The starting design was an 88-residue minibinder directed against a DtxR family transcriptional regulator from Calditrichota. All structures and binding effects described here were predicted by computation, not measured in the laboratory.

Target sequence: MDKQHLDHLLRSIWTAAEKDKHSIEAIQQEYKNADLDEGLKVLEDQGYIRRVGDTVEFTPLGHHAAEEIIRRYRLAERLFADLFDVSPTDYEYLACNFEHILSPEVTDSVCTFLGHPRVCPHNNPIPKGKCCVNYINDVEPLVQPLVNVPLGTRVKIVYMLPAHQKRWRKLHQLGVFPGNTLKVVQRKPSFVLEVGGTTLALDREICEGIFVKRLNDNTP

Starting binder sequence: DNEEAEEIFRIIVRFFIIFSERFVRNGPNNESGRRRFLLFLDLILQLLDALRRYIRENGLDDEELIRRIFALARIARRLRREYARRRR

Computed backbone of the complex, before any changes:
């Protein structure tokens, strides 16, 4: 069993565990390949997992390995979703194939280029790397919090943090949703946004969960 | 295998074209934009080097693909030299 299949299996175990599911059946639903039993044996022999009846747990070594794998996968997803404007089926496929060339150093470079994103396109957390701690930000990130955008800048909403999911329907009705454009008119004393022909005032807390990329005025 | 390596290369090329076209069309707007483009070019070079290592480590014998990887790397290095000199 090759490393690519083992990495995919580690990622599948991680994803199941995020849903509080640890059974072999749940992992099979995430992994979707026929060689699950072979892969689990290899991971157990390598000291990455333990089996307890029909459940699977990470060892500390396996947890760290899976965390690195999930990080590069989710960063690859973020890259393709943000830059290629492709459907979920497409960017998941691209990310799955692309992750295998992402060394830790290259993964950190992708993370820095993207502006240290906190969530993937599926709103799952992206584990932080060395580049996310104690970095000097002398390069404006491609995707940044709305609260950091200068006045008069036109931006496109890339994603919104799940912490405000109950408010997403109302925000969507006001034009605040991924893919739409807006302009920051005022940041103090409150955030005032121009969305289409309408002016909105939003709490800073809500704006802190909105992540955008700048639009060039000449961009179609 | 060779098909997988070709797919990864096409992805890198598409990434390069999309971002370079947007940058060249709009030009560098300020020092931050120039530095972002330099970071992008460094990332492209890192991805191309990673793909070349993947090809070697997996024993893939595709001289044409290797030539295309080096050709794109030369373009990226030329652009990096050009925009590193401008400093504005």
């Amino acid at each position: 069993m090759d490393k690519q299949h083992l990495d995919h299996l580690l990622r599948s175990i991680w994803t199941a565990a995020e849903k509080d599911k640890h059974s072999i059946e749940a992992i099979q639903q995430e992994y979707k390949n026929a060689d699950l039993d072979e892969g689990l044996k290899v991971l157990e022999d390598q000291g990455y997992i333990r089996r307890v009846g029909d459940t699977v747990e990470f060892t500390p070594l396996g947890h760290h390995a899976a965390e690195e794998i999930i990080r590069r996968y989710r960063l690859a997803e973020r890259l393709f979703a943000d830059l290629f404007d492709v459907s979920p089926t497409d960017y998941e496929y691209l990310a799955c194939n692309f992750e295998h060339i992402l060394s830790p150093e290259v993964t950190d470079s992708v993370c820095t280029f993207l502006g240290h994103p906190r969530v993937c396109p599926h709103n799952n957390p992206i584990p932080k790397g060395k580049c996310c701690v104690n970095y000097i930000n002398d390069v404006e990130p491609l995707v940044q919090p709305l609260v950091n955008v200068p006045l008069g800048t036109r931006v496109k909403i890339v994603y919104m943090l799940p912490a405000h999911q109950k408010r997403w329907r109302k925000l969507h009705q006001l034009g605040v949703f991924p893919g739409n454009t807006l302009k920051v008119v005022q940041r103090k004393p409150s955030f005032v946004l121009e969305v289409g022909g309408t002016t909105l005032a939003l709490d800073r807390e809500i704006c802190e969960g909105i992540f955008v990329k700048r639009l060039n005025d000449n961009t179609p | 295998d060779n098909e997988e390596a070709e797919e990864i290369f096409r992805i890198i090329v598409r990434f390069f074209i999309i971002f370079s076209e947007r940058f060249v069309r709009n030009g560098p707007n300020n020092e931050s934009g120039r530095r972002r483009f330099l970071l992008f070019l460094d990332l492209i070079l890192q991805l191309l080097d990673a793909l070349r290592r993947y090809i070697r480590e997996n024993g893939l014998d595709d001289e044409e693909l290797i030539r295309r990887i080096f050709a794109l790397a030369r373009i990226a290095r030329r652009l990096r030299r050009e925009y590193a000199r401008r400093r504005r």

The binder lay against a largely helical, hydrophobic face of the target. From its first helix, I8, I11 and I12 gathered around target F98, while R14 and F15 met target F84. From its second, L39, F40 and L43 surrounded target F113, L47 touched target F98 and V106, and A50 and Y54 rested on target I101. Binder Q46 hydrogen-bonded to target S109, and binder S32, R35 and R36 engaged the acidic target loop from D138 to E140. Each mutant was built on the best design so far, called the incumbent, and edited positions always refer to the binder.

## Mutant 1: position 39

The edit was L to F at position 39, where leucine had packed against target T112 and F113. Carrying it, the binder was predicted to bind like the incumbent. The ring also reached target S109 and V139, but binder I12 and R35 lost packing, perhaps offsetting the gain.

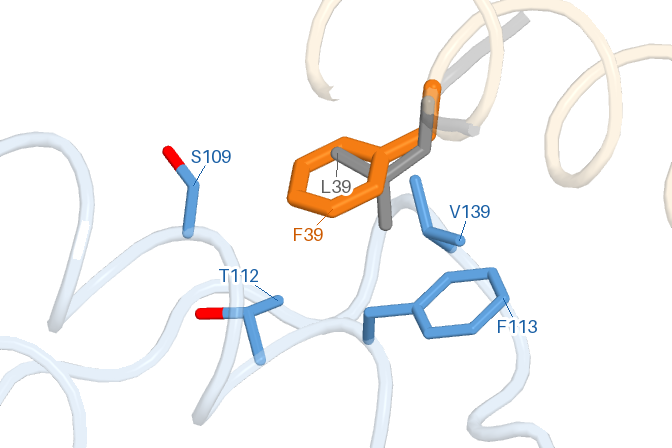
L to F at position 39 beside target S109, T112, F113 and V139, with the old side chain gray, the new one orange and target residues blue. The close-ups each come from a single predicted structure, whose polar contacts are dashed; the text goes by what most predictions agree on, which may be fewer bonds.

## Mutant 2: position 32

S to Q at position 32 replaced a serine hydrogen-bonded to the backbone of target E140. In this mutant, the modelled association was about as strong as in the incumbent. Glutamine kept the bond and added packing on E140, apparently to little benefit.

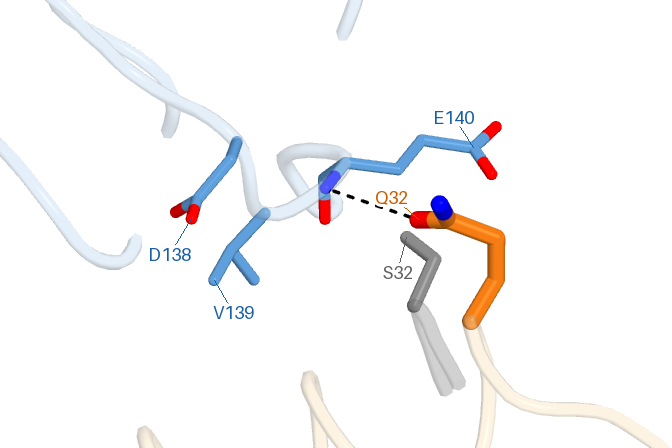
S to Q at position 32, with target D138, V139 and E140.

## Mutant 3: position 54

Y to T at position 54 removed a ring that had rested on target I101. Set against the incumbent, the mutant was a weaker predicted binder. Threonine only grazed I101 and was probably too short to cover it.

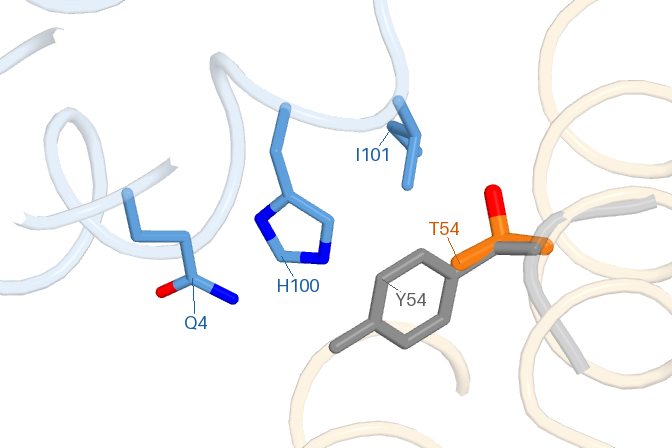
Y to T at position 54, with target Q4, H100 and I101.

## Mutant 4: position 54

Y to F at position 54 took only the hydroxyl from the same tyrosine on target I101. The computed verdict was an equivalent binder. Phenylalanine retained the packing, suggesting that the ring mattered and the hydroxyl was dispensable.

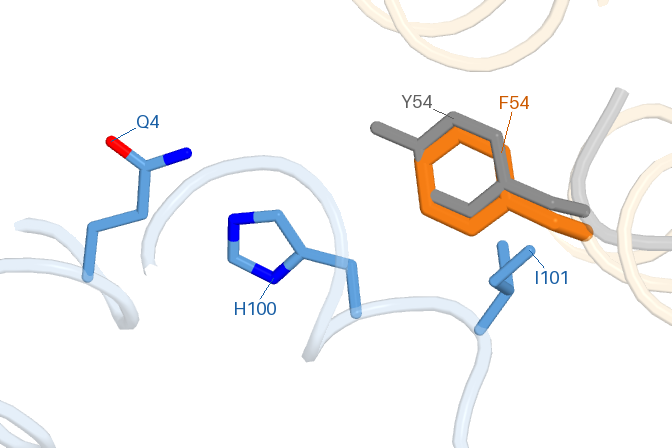
Y to F at position 54, with target Q4, H100 and I101.

## Mutant 5: position 4

E to L at position 4 replaced a glutamate in faint contact with target Q4, N97 and H100. With this edit, the binder was expected to bind worse than the incumbent. Leucine packed on N97, and binder L47 lost target V106. A hydrocarbon side chain may have suited this polar rim poorly.

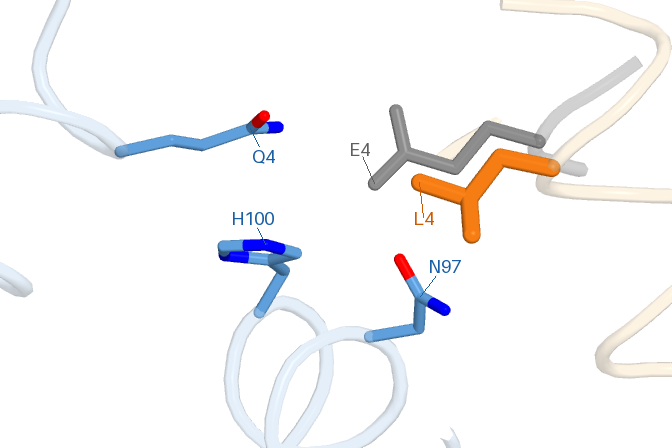
E to L at position 4, with target Q4, N97 and H100.

## Mutant 6: position 32

S to G at position 32 removed the side chain of the residue bonded to target E140. The predicted attachment was about as strong as the incumbent's. The hydrogen bond disappeared, as did binder R22's proximity to the like-charged target K213, amid other peripheral shifts. That bond was probably not essential.

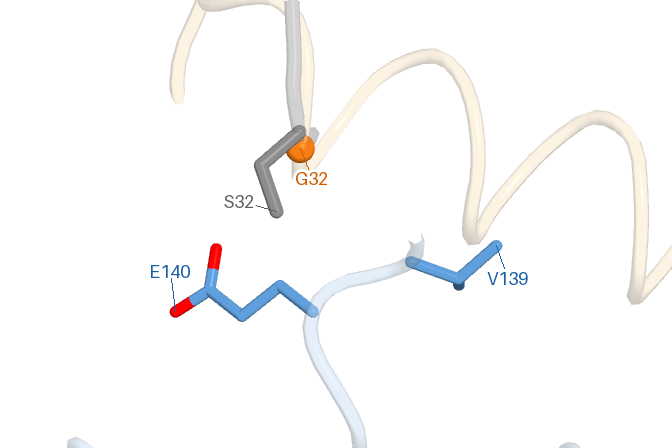
S to G at position 32, with target V139 and E140.

## Mutant 7: position 29

N to G at position 29 altered a loop residue with no persistent target contact. Compared with the incumbent, this mutant was an equivalent binder in the model. Glycine also stayed clear of the target, which likely explained the tolerance, although binder F19 gained packing on target L83.

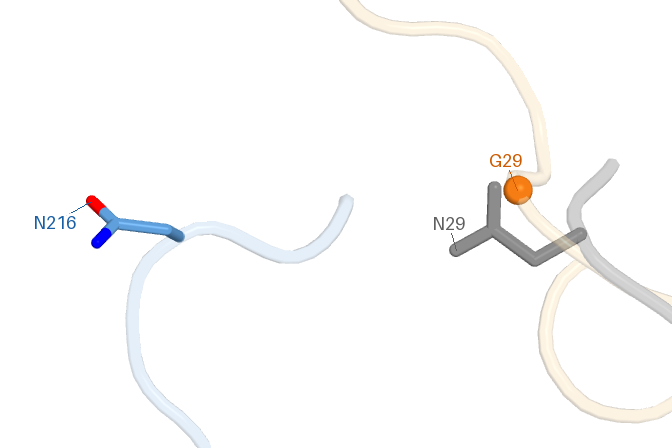
N to G at position 29, with target N216.

## Mutant 8: positions 4, 15 and 54

The edits were E to Q at position 4, F to Y at position 15 and Y to L at position 54. The glutamate had skimmed the polar rim, the phenylalanine had packed on target L79, L83, F84 and F113, and the tyrosine on target I101. The prediction was an impaired binder.

Glutamine hydrogen-bonded to target N97, and leucine still met I101. The new tyrosine bonded to the F84 backbone but kept only F84 among the old packing partners. Its hydroxyl may have drawn it out of the hydrophobic pocket, though no edit could be blamed individually.

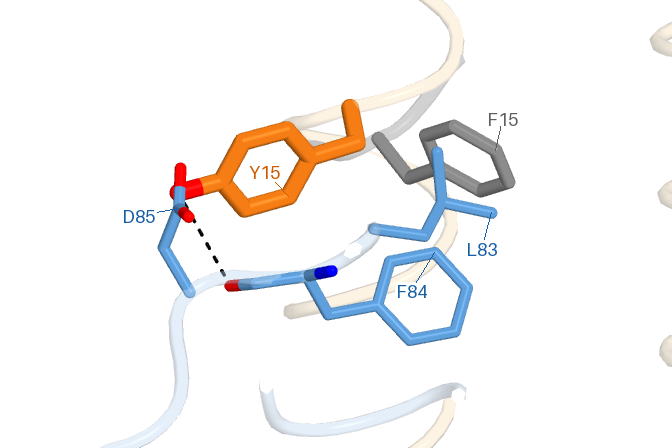
F to Y at position 15, with target L83, F84 and D85 and the old binder laid onto the new pose.

## Mutant 9: position 7

E to F at position 7 replaced a glutamate that had brushed target Y93 and L94. Bearing this edit, the binder was predicted to bind much as the incumbent did. The ring packed on target Y93, L94 and N97, while binder L47 lost target V106. Extra coverage at this edge seemed worth little.

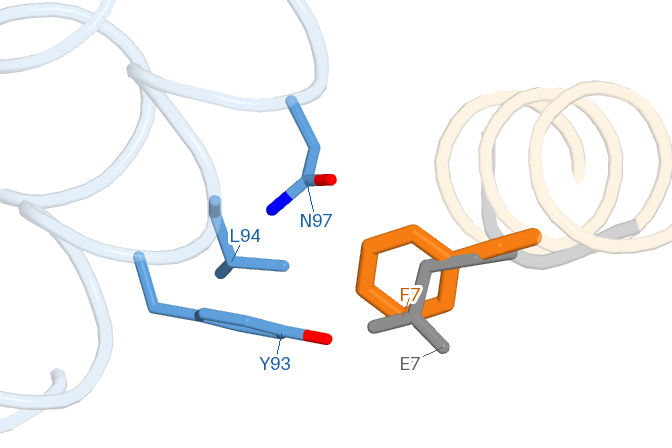
E to F at position 7, with target Y93, L94 and N97.

## Mutant 10: position 43

L to G at position 43 removed a side chain seated among target S109, V110 and F113. In this mutant, computed binding was far weaker than in the incumbent. No reliable bound arrangement emerged. Glycine would be expected both to leave a central cavity and to destabilize the second helix.

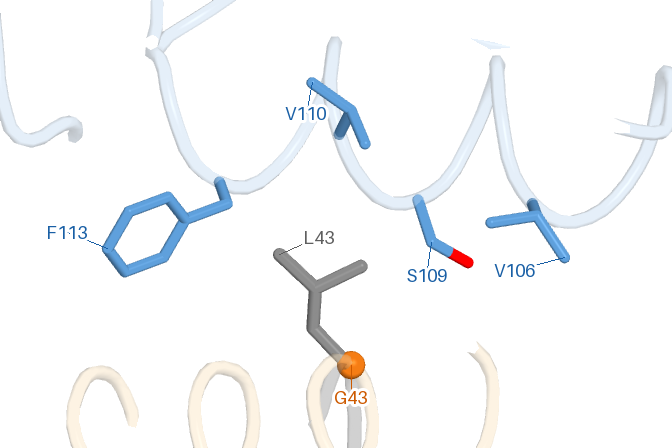
L to G at position 43, laid onto the earlier pose, with target V106, S109, V110 and F113.

## Mutant 11: positions 7, 8 and 47

This mutant combined E to K at position 7, I to F at position 8 and L to R at position 47. The glutamate had been peripheral, whereas the isoleucine had packed on target F98 and I101, and the leucine on target F98 and V106. Against the incumbent, it was a far weaker predicted binder, and could not be placed with confidence. Burying arginine's charge or crowding position 8 could have been responsible, but the effects were inseparable.

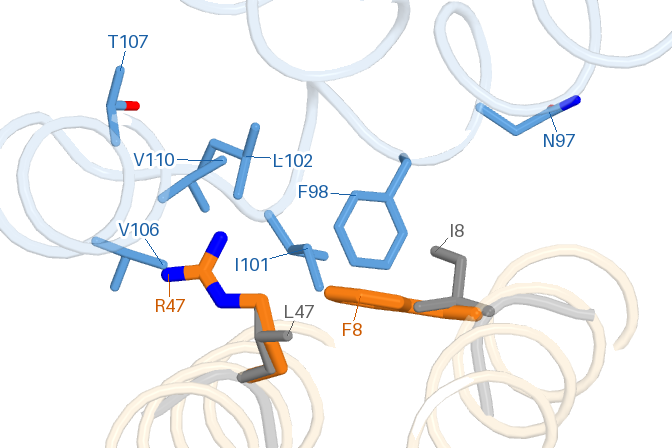
L to R at position 47 and I to F at position 8, laid onto the earlier pose, near target F98, I101 and V106.

## Mutant 12: positions 7, 19 and 54

The edits were E to D at position 7, F to L at position 19 and Y to E at position 54. The old residues had, respectively, brushed target Y93 and L94, packed on target F113 and covered target I101. The model returned an impaired binder. Aspartate made no lasting contact, leucine met target L83 and F113, and glutamate left I101, only grazing target H100. Uncovering I101 was a plausible cause, echoing mutant 3.

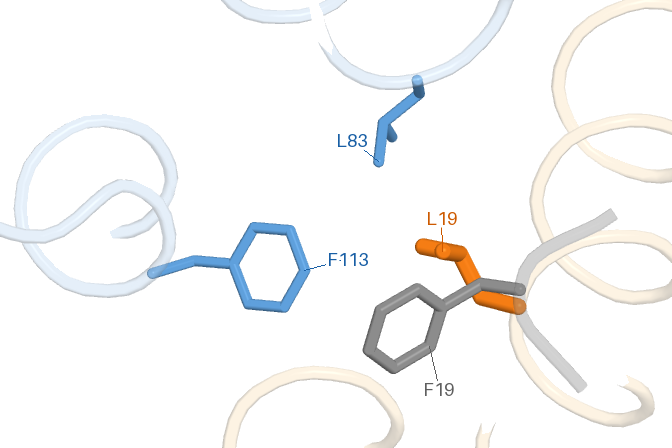
F to L at position 19, with target L83 and F113.

## Mutant 13: positions 29, 36 and 47

N to R at position 29 accompanied R to K at position 36 and L to N at position 47. The asparagine had lacked steady contacts, the arginine had formed a salt bridge with target E140, and the leucine had met target F98 and V106. Carrying these edits, the binder was predicted to bind far worse than the incumbent, and its position was unresolved. As in mutant 11, a polar group at hydrophobic position 47 was a likely but unproven cause.

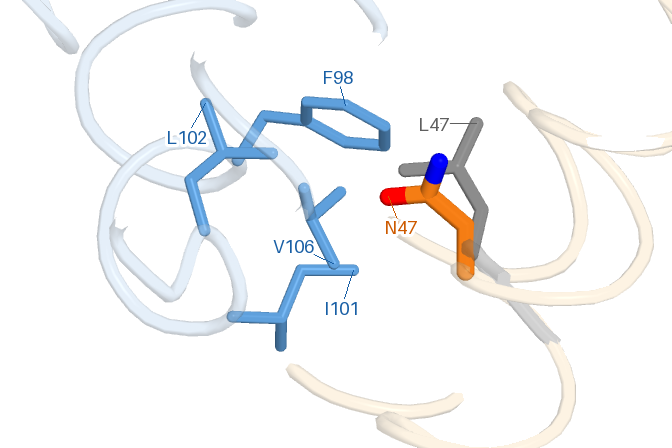
L to N at position 47, laid onto the earlier pose, with target F98, I101, L102 and V106.

## Mutant 14: position 14

R to Y at position 14 replaced an arginine lying against target F84. The modelled association was weaker than the incumbent's. Tyrosine also packed on F84, so the contacts did not explain the difference.

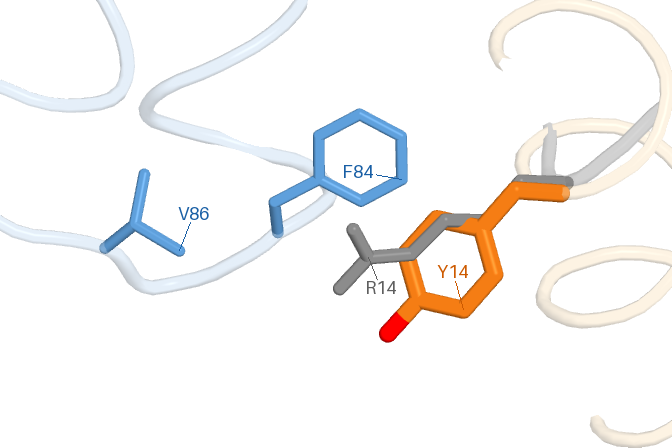
R to Y at position 14, with target F84 and V86.

## Mutant 15: positions 4, 7 and 36

The edits were E to D at position 4, E to A at position 7 and R to W at position 36. Both glutamates had touched the target lightly, and the arginine had paired with target E140. Beside the incumbent, this was a far weaker predicted binder. Aspartate grazed target N97, alanine lost contact, and tryptophan exchanged the salt bridge for packing on target F113 and L142. Binder I12, F19 and L47 each lost a partner, suggesting that the edits together disturbed the core.

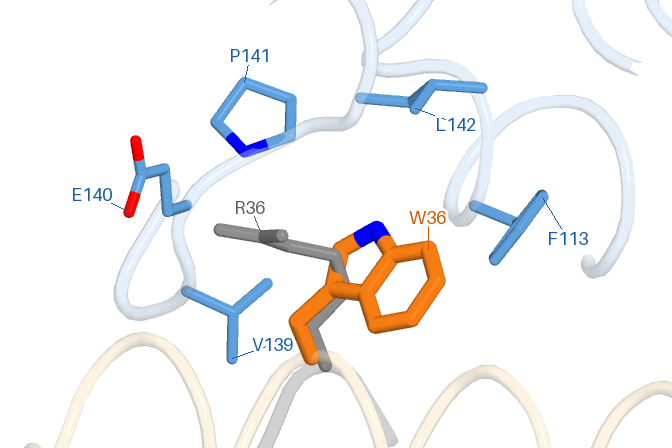
R to W at position 36, with target F113, E140 and L142.

## Mutant 16: positions 4, 19 and 36

E to Y at position 4 came with F to V at position 19 and R to V at position 36. These replaced the rim glutamate, a ring on target F113 and the partner of target E140. The computed verdict was an impaired binder. Tyrosine bonded to the target N97 backbone and packed on N97 and H100, V19 scarcely reached the target, and V36 met target P141 and L142. The additions probably failed to repay the lost salt bridge and aromatic packing.

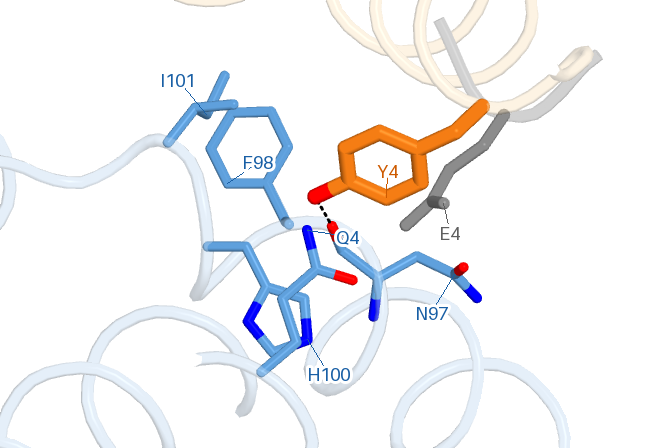
E to Y at position 4, with target Q4, N97 and H100.

## Mutant 17: positions 15, 39 and 68

The edits were F to L at position 15, L to F at position 39 and R to K at position 68. The phenylalanine had met target L79, L83, F84 and F113, the leucine target T112 and F113, and the arginine nothing consistently. With them, the binder was predicted to bind better than the incumbent, and all three were carried forward.

L15 packed on target L79, F80 and F84, F39 added target S109 and V139, and K68 remained off the interface. Binder E4 also gained a hydrogen bond to target Q4. Since F39 alone had been neutral, a better fit of leucine in the pocket was plausible, although no mutant isolated it.

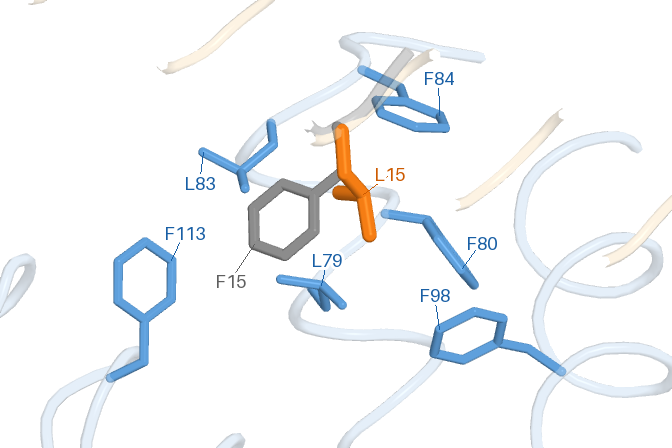
F to L at position 15, with target L79, F80, L83, F84, F98 and F113.

## Mutant 18: position 47

L to F at position 47 enlarged the side chain touching target F98 and V106. In this mutant, predicted binding was stronger than in the new incumbent, and the edit was kept. The ring retained both partners and added target L102 and V110, probably filling hydrophobic space that leucine had left open.

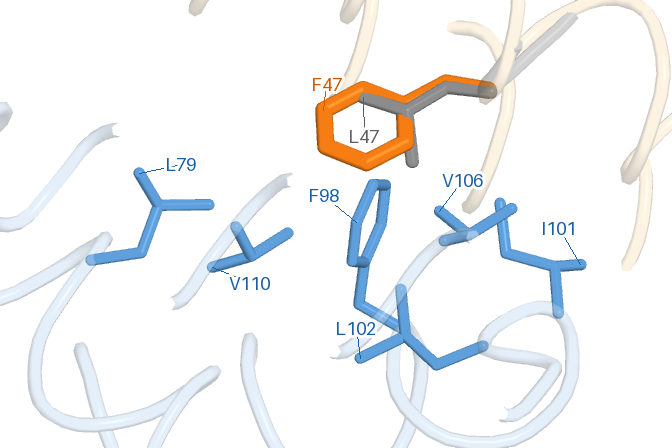
L to F at position 47, with target F98, L102, V106 and V110.

## The final design and the target's preferences

Mutant 18 was the best design overall, carrying L15, F39, F47 and K68. Its interface was modelled with confidence, and its predicted binding was far better than that of the start.

Final binder sequence: DNEEAEEIFRIIVRLFIIFSERFVRNGPNNESGRRRFLFFLDLILQFLDALRRYIRENGLDDEELIRKIFALARIARRLRREYARRRR

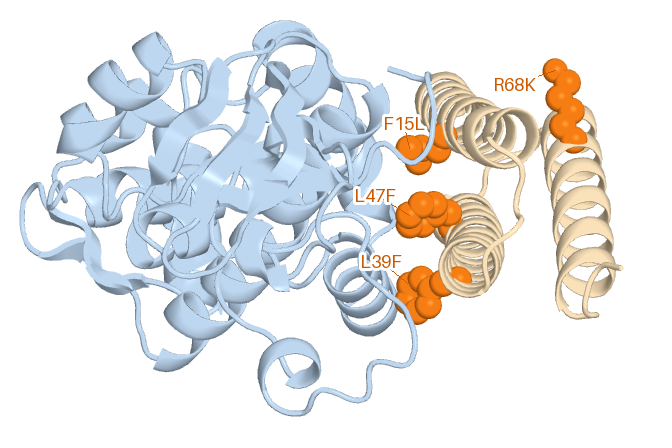
The final complex, with the target pale blue, the binder pale orange and side chains differing from the start as orange spheres.

The predictions favored a close hydrophobic fit across the target face bearing F80, F84, F98, V110 and F113. On the binder, this meant leucine at position 43, phenylalanine at 47 and an aromatic ring at 54 over target I101. The isoleucines at 8, 11 and 12 stayed in place, and leucine at 15 was favored in combination. Position 39 accepted leucine or phenylalanine, while 7, 29 and 32 tolerated the single edits tried.

The predictions also favored retaining binder R14 and E4 and, on less direct evidence, F19 and the salt bridge from R36 to target E140. They argued against removing the side chain at 43, shortening 54 to threonine and, judging from combined edits, placing polar groups at 15 or 47. Extra contacts at the rim brought no predicted gain by themselves, whereas fuller packing of the hydrophobic centre did.